The binder covers a stretch of β-sheet on its target, a DUF2958 domain-containing protein, along with neighbouring loops and a helix edge. This surface mixes exposed hydrophobic side chains with several acidic ones.

Target: MKLYTQAQYEQLIKNGQNRGKDHYPVIKLFMPGTGCTWLITELDPEEPDLAFGLCDLGMGFPELGYVSLDEISSVKTRWGLGVERDLHFEAKYPISVYASAARSRDCITEDDTILSRFLKKKPPGCTPS

Starting antibody Fv: VH: QVQLQQSGADLVRPGASVKLSCTASGFPFTSFFMHWVKQRPEQGLEWIGRILMYNGKTKYAPKFQDKATLTADTSSNTAYLQLSSLTSEDTAVYYCGRGHGMRSWGQGTTLTVSS VL: DIVMTQSQKLMSTSVGDRVSITCKASQIVNTKVAWYQQKPGQSPKPLIYLASLRHTGVPDRFTGSGSGTDFTLTINNVQSDDLADYFCLQNLELPQTFGAGTKLELK

Computed backbone of the complex, before any changes:
Amino acid sequence: MKLYTQAQYEQLIKNGQNRGKDHYPVIKLFMPGTGCTWLITELDPEEPDLAFGLCDLGMGFPELGYVSLDEISSVKTRWGLGVERDLHFEAKYPISVYASAARSRDCITEDDTILSRFLKKKPPGCTPS
Amino acid sequence: QVQLQQSGADLVRPGASVKLSCTASGFPFTSFFMHWVKQRPEQGLEWIGRILMYNGKTKYAPKFQDKATLTADTSSNTAYLQLSSLTSEDTAVYYCGRGHGMRSWGQGTTLTVSS
Amino acid sequence: DIVMTQSQKLMSTSVGDRVSITCKASQIVNTKVAWYQQKPGQSPKPLIYLASLRHTGVPDRFTGSGSGTDFTLTINNVQSDDLADYFCLQNLELPQTFGAGTKLELK
């Protein structure tokens, strides 16, 4: 299964060239029938198999880190299903917001009610960013 | 929760080599970096290098390029730090740390290099 | 190499006070800064990652802030158990580099 489109690949590489910015997730990967979910923001331009993002393995410890796309693609469930890309995922927040919300829930959440609590807002009347 | 168990304290002679270990448990994939850090009272914390457990690819701080060798055994999820040509400057506590930003740390291994 | 400077080596405070420990990077590191607490005879314990996110089990009286080059760890309502060394780390570029540490003493 293709884990990304060409456009997503290009964005992931571009994000990887600007490390340290609080990027929005570009793709969501998951393993059907498990608790495994990955929200990926970057690919390493010099080693594009190496992805960075929010990793949740269904063990209660979602964390930011690296994952090998080859490794996660090599795994199958007992029903023969592998890692899939969520075709309907559209990130609404930067990865730091997803990470904070996931820490509070011990799993990745896409619930906007929860996510919005971790969004930094500028007070009215502050200088423009 | 991920736990990192390091090998026990070691006393070695100058000029020898030593191999320190760090075993990760509670994480079912090998797609993570294991970092190594040296701590001495006067020098603080110094990053030695990292290894990607999945494929053994390494990066080293320039200061440690000729001193340290990082290896990994994916079947046991164990990382190794080999230190060569030991001198008194290698006397330190050595930590392993897992993941980006070292969010899990081992308990440390005290290495003493003495004649 | 990116130098992380903790300008205060030692800080004295009282229970209940607010303390701010600073860390300055020699070049822009965006938000790729972590903070650690280390007590004598123990390994460093993670407090903060990505400049402002608390690690699991860290009390909310510990807050991290900053981006770019200037970072702050703030301890509100200091407790006697907060006696420790505090280190910043940048993990944007290799080699990763630590600040020299700030020792917090209680009066």

Numbering is sequential along each chain and follows no antibody scheme. All structures and outcomes here are computed predictions, untested by experiment. Each trial modifies the template, meaning the best design so far.

## Trial 1: heavy-chain 26

The substitution is G to Q at heavy-chain position 26, where glycine only grazes target M59. Predicted binding is weaker than for the template. The variant has no reliable pose, and so faint a contact does not explain the loss.

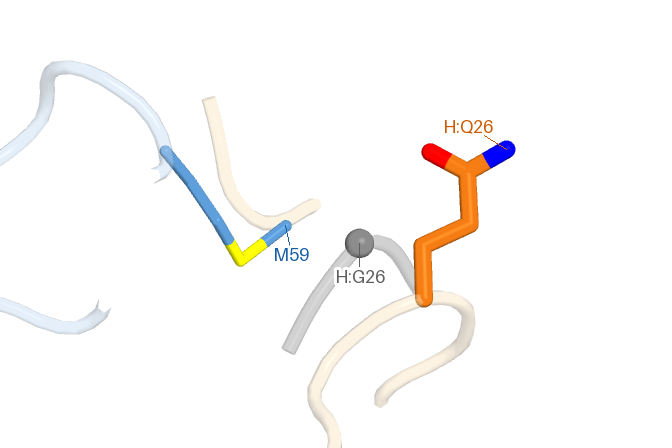
Heavy-chain G to Q at position 26 near target M59, with the old residue gray, the new one orange and the target blue. Only one of the repeated predictions is pictured each time, with dashes for its possible hydrogen bonds; only those that persist from model to model count as bonds in the text.

## Trial 2: heavy-chain 33

F to Y at heavy-chain position 33 adds a hydroxyl to a ring resting against target L50 and Y66. Modelled binding is reduced. The binder's placement is uncertain, but a polar group may be costly to bury here.

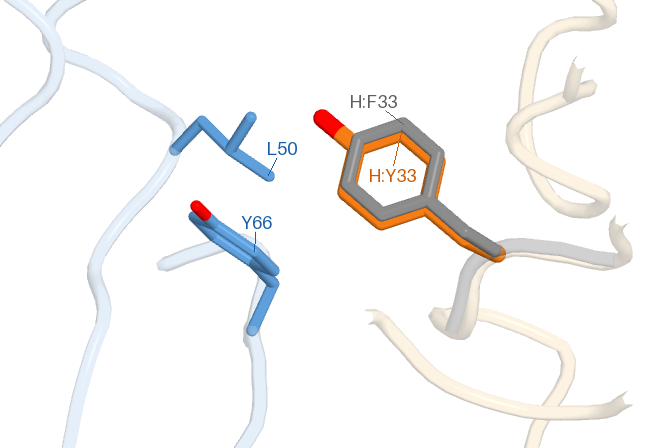
Heavy-chain F to Y at position 33, overlaid on the template's pose, with target L50 and Y66.

## Trial 3: heavy-chain 54

Y to G at heavy-chain position 54 removes a ring lying against target S68. The predicted outcome, relative to the template, is a loss. No dependable pose emerges; the ring's packing is probably missed.

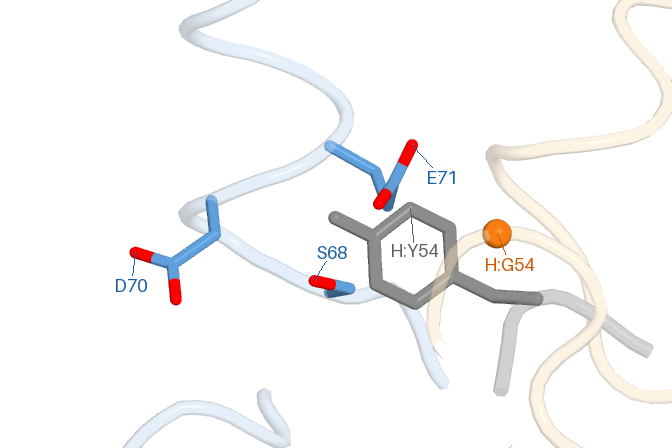
Heavy-chain Y to G at position 54, with target S68, D70 and E71.

## Trial 4: heavy-chain 29, 30 and 54

The heavy chain takes F to L at position 29, T to I at 30 and Y to G at 54. In the template, F29 touches target W38, L57 and E71, T30 hydrogen-bonds to target E71, and Y54 meets target S68.

Computed binding falls below the template's, with no trustworthy pose. The glycine is already unfavorable alone, so the effects of the other substitutions remain unknown.

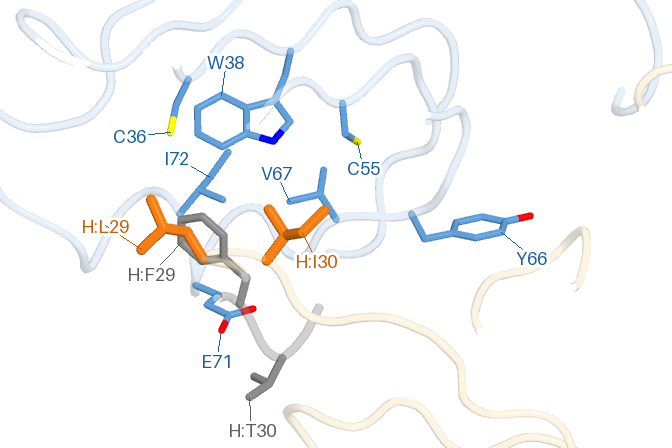
Heavy-chain F to L at position 29 and T to I at 30, overlaid on the template's pose near target W38, V67 and E71.

## Trial 5: heavy-chain 98

R to A at heavy-chain position 98 replaces the salt-bridge partner of target E63. Binding is predicted to decline. The variant cannot be placed with confidence, but losing the charge pair is the likely cause.

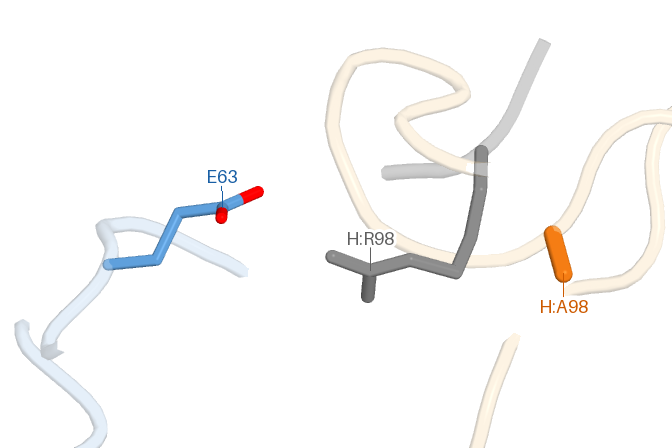
Heavy-chain R to A at position 98, with target E63.

## Trial 6: heavy-chain 52

L to V at heavy-chain position 52 shortens a side chain touching target L50. The computed outcome is a loss, so the starting design remains the template. The pose is unresolved; valine may fall short of the hydrophobic contact that leucine reaches.

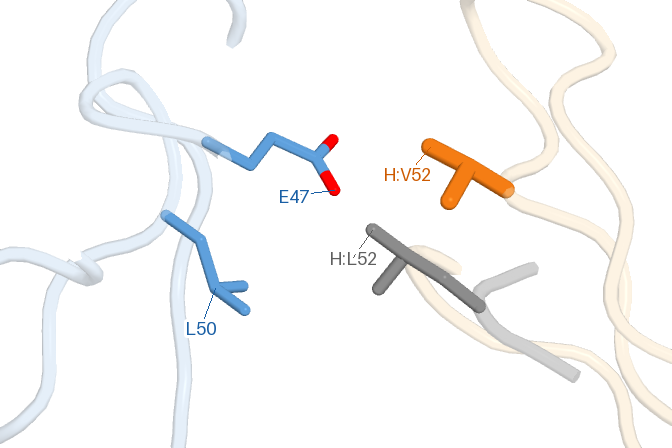
Heavy-chain L to V at position 52, with target E47 and L50.

## Trial 7: light-chain 31, 32 and 92

The light chain takes T to L at position 31, K to R at 32 and L to Y at 92. T31 brushes target G20, K32 rests against it, and L92 meets target R19 through packing and a backbone hydrogen bond.

Predicted binding is far stronger, and this variant becomes the template. Light-chain L31 forms a backbone hydrogen bond with target G20 and lies against K21 and D22. Light-chain R32 adds a salt bridge to target E42 and a hydrogen bond to target Y66, while light-chain Y92 keeps leucine's contacts. Elsewhere, heavy-chain Y54 gains a hydrogen bond to target D70, and heavy-chain N55 loses its bond to target E47.

Arginine's long reach and broad charged tip plausibly help it engage both new partners, but no substitution can be credited alone.

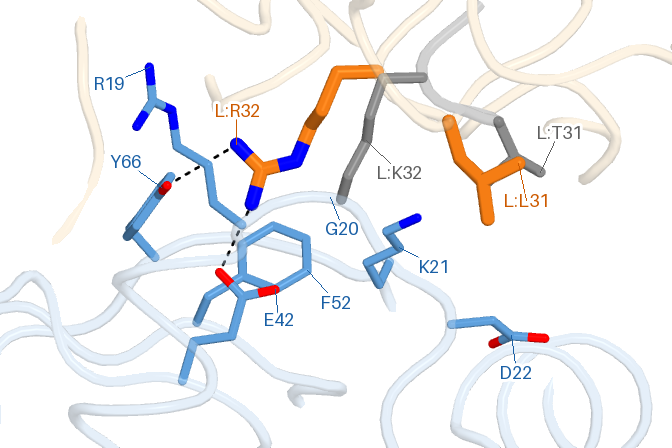
Light-chain K to R at position 32 and T to L at 31, with target G20, K21, D22, E42 and Y66.

## Trial 8: heavy-chain 54

Y to R at heavy-chain position 54 replaces a tyrosine now touching target S68, D70 and E71 and hydrogen-bonding to D70. Modelled binding is sharply reduced.

Arginine forms salt bridges with target E47 and D49 and a hydrogen bond to S68, but leaves D70 and E71. Light-chain backbone bonds to target R103 also disappear. Together with the glycine result, this suggests that the site prefers tyrosine's ring and hydroxyl, even over complementary charge.

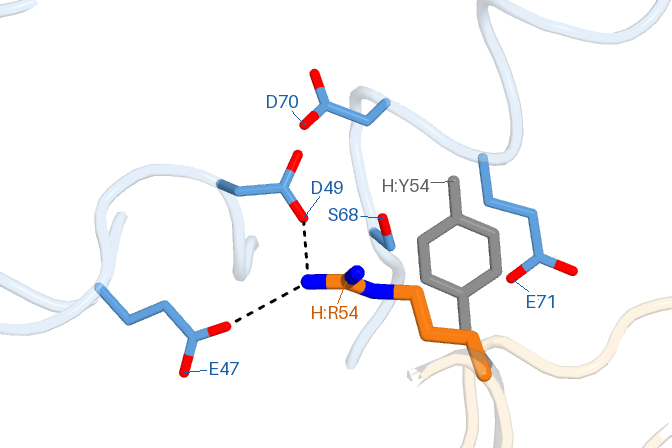
Heavy-chain Y to R at position 54, with target E47, D49, S68, D70 and E71.

## Trial 9: heavy-chain 31

S to P at heavy-chain position 31 replaces a serine that touches target V67 and hydrogen-bonds to target E71 and the S68 backbone. The predicted outcome is a gain, and proline is carried forward.

Proline gives up those bonds and sits against target V67 and E71. Its loop's contacts shift, with heavy-chain F27 moving from target L57 to M59 and F61. A stiffer loop and nonpolar packing may outweigh the lost bonds.

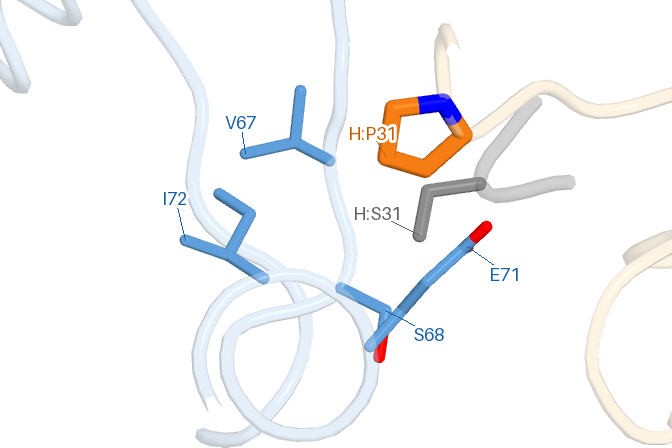
Heavy-chain S to P at position 31, with target V67, S68 and E71.

## Trial 10: heavy-chain 27, light-chain 30 and 31

F to Q at heavy-chain position 27 accompanies light-chain N to V at 30 and L to V at 31. The phenylalanine touches target M59 and F61, while the asparagine and leucine hydrogen-bond to the target backbone at R19 and G20, respectively.

Computed binding is far weaker than for the template. No reliable pose results. Losing aromatic packing or the asparagine's amide could be responsible, but the effects cannot be separated.

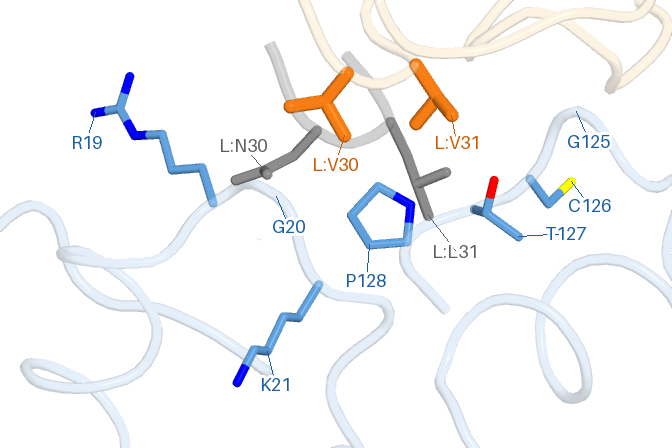
Light-chain N to V at position 30 and L to V at 31, with target R19, G20 and K21.

## Trial 11: light-chain 54

R to Q at light-chain position 54 changes a residue that makes a backbone hydrogen bond to target R103 while holding a like charge near it. Predicted binding improves, and glutamine joins the template.

Glutamine keeps the backbone bond and adds hydrogen bonding and packing with target R103. Exchanging repulsion for a neutral polar partner probably accounts for the gain.

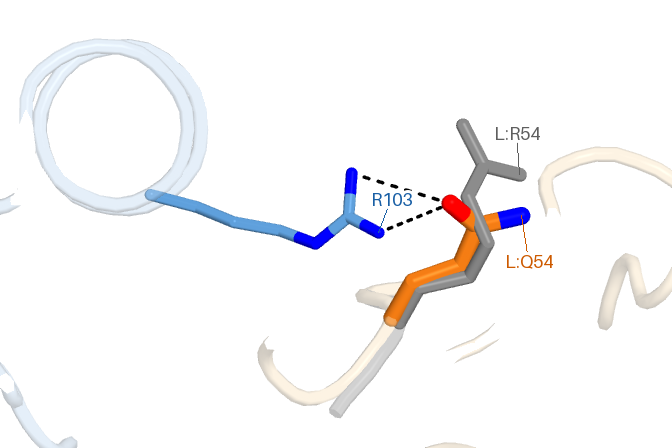
Light-chain R to Q at position 54, with target R103.

## Trial 12: heavy-chain 30 and 31, light-chain 93

Heavy-chain T to S at position 30 and P to S at 31 accompany light-chain E to N at 93. The threonine skims target E71, the proline touches target V67, and the glutamate forms a salt bridge with target R19.

The modelled outcome is a large loss. Both serines hydrogen-bond to target E71, and the asparagine makes only a hydrogen bond to target R19. The restored bonds apparently fail to offset losing proline, the salt bridge or both.

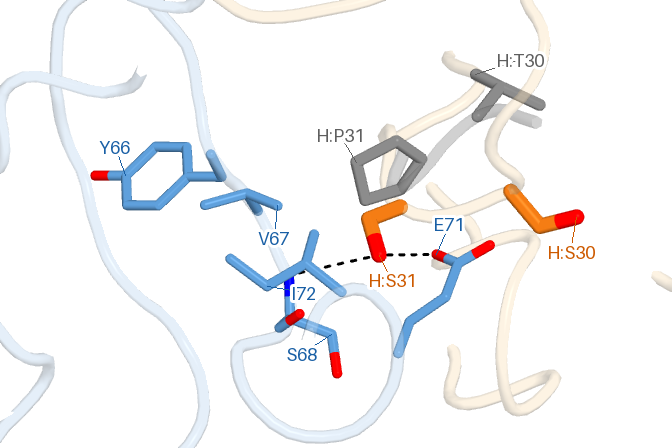
Heavy-chain P to S at position 31 and T to S at 30, with target V67, S68 and E71.

## Trial 13: heavy-chain 57

K to N at heavy-chain position 57 replaces the lysine paired with target E47. Predicted binding is much weaker than for the template. The pose is uncertain, but a short, neutral amide cannot keep the salt bridge, which likely matters here.

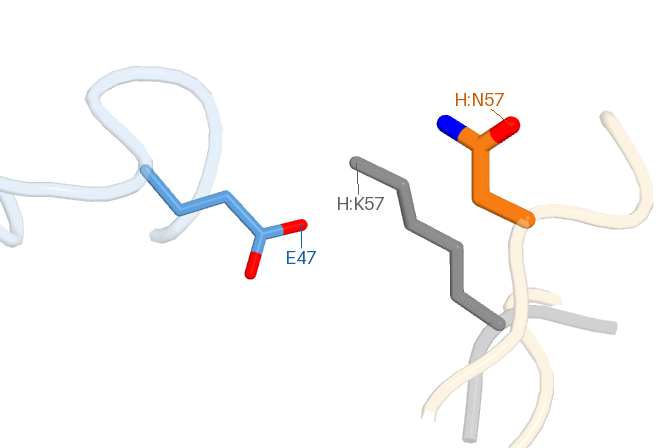
Heavy-chain K to N at position 57, with target E47.

## Trial 14: heavy-chain 103, light-chain 31 and 54

R to G at heavy-chain position 103 accompanies light-chain L to W at 31 and Q to I at 54. The arginine bonds to the target P62 backbone and touches E63, the leucine meets target G20 and D22, and the glutamine engages target R103.

Computed binding is greatly reduced. Glycine makes no lasting contact, tryptophan keeps the target G20 bond but trades D22 for K21, and isoleucine loses the side-chain bond to target R103. Lost polar contacts may contribute, though no substitution is isolated.

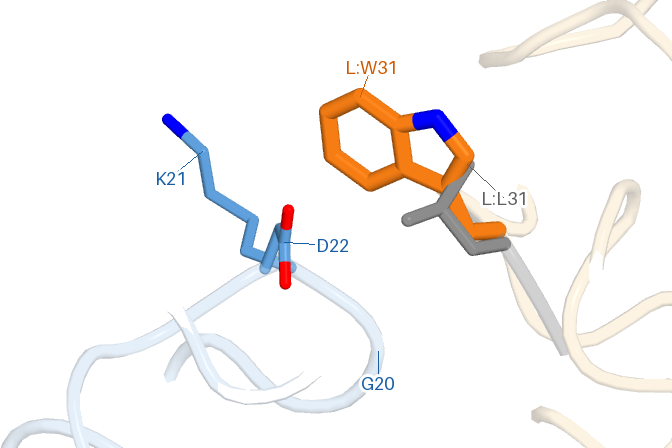
Light-chain L to W at position 31, with target G20, K21 and D22.

## The resulting design

The best design combines trials 7, 9 and 11 and is predicted to bind far more strongly than the start. It carries heavy-chain P31 and light-chain L31, R32, Q54 and Y92.

Final sequence: VH: QVQLQQSGADLVRPGASVKLSCTASGFPFTPFFMHWVKQRPEQGLEWIGRILMYNGKTKYAPKFQDKATLTADTSSNTAYLQLSSLTSEDTAVYYCGRGHGMRSWGQGTTLTVSS VL: DIVMTQSQKLMSTSVGDRVSITCKASQIVNLRVAWYQQKPGQSPKPLIYLASLQHTGVPDRFTGSGSGTDFTLTINNVQSDDLADYFCLQNYELPQTFGAGTKLELK

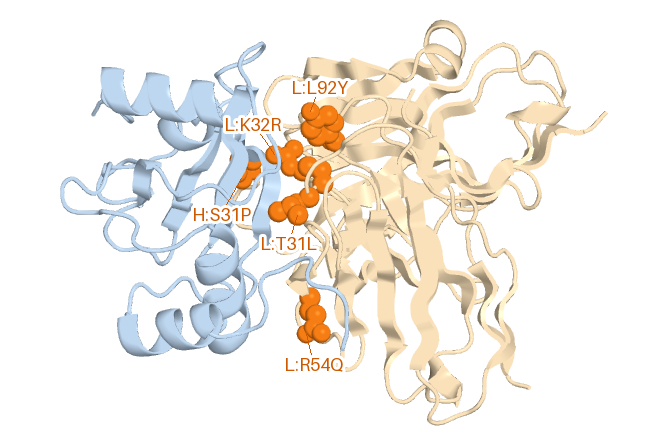
The final complex, with the target pale blue, the binder pale orange and side chains that differ from the start as orange spheres.

## What the predictions favor

On the heavy chain, the predictions favor nonpolar side chains over the target's hydrophobic patches: F27 and F29 around target L57, P31 against target V67, and F33 and L52 near target L50. They also favor positive charges at heavy-chain 57 and 98, facing target E47 and E63, and tyrosine at heavy-chain 54 beside target D70.

On the light chain, L31, R32 and Y92 are favored as a group, engaging the target's R19 to D22 loop, E42 and Y66. Neutral, polar Q54 suits target R103. Light-chain N30 and E93 look worth keeping, although, like heavy-chain F27, F29 and R103, they are changed only in combination.

The predictions argue against removing salt bridges, trimming packed side chains, adding a hydroxyl at heavy-chain 33, putting glutamine at heavy-chain 26 or placing positive charge beside target R103. Extra hydrogen bonds or charge pairs do not by themselves ensure stronger predicted binding.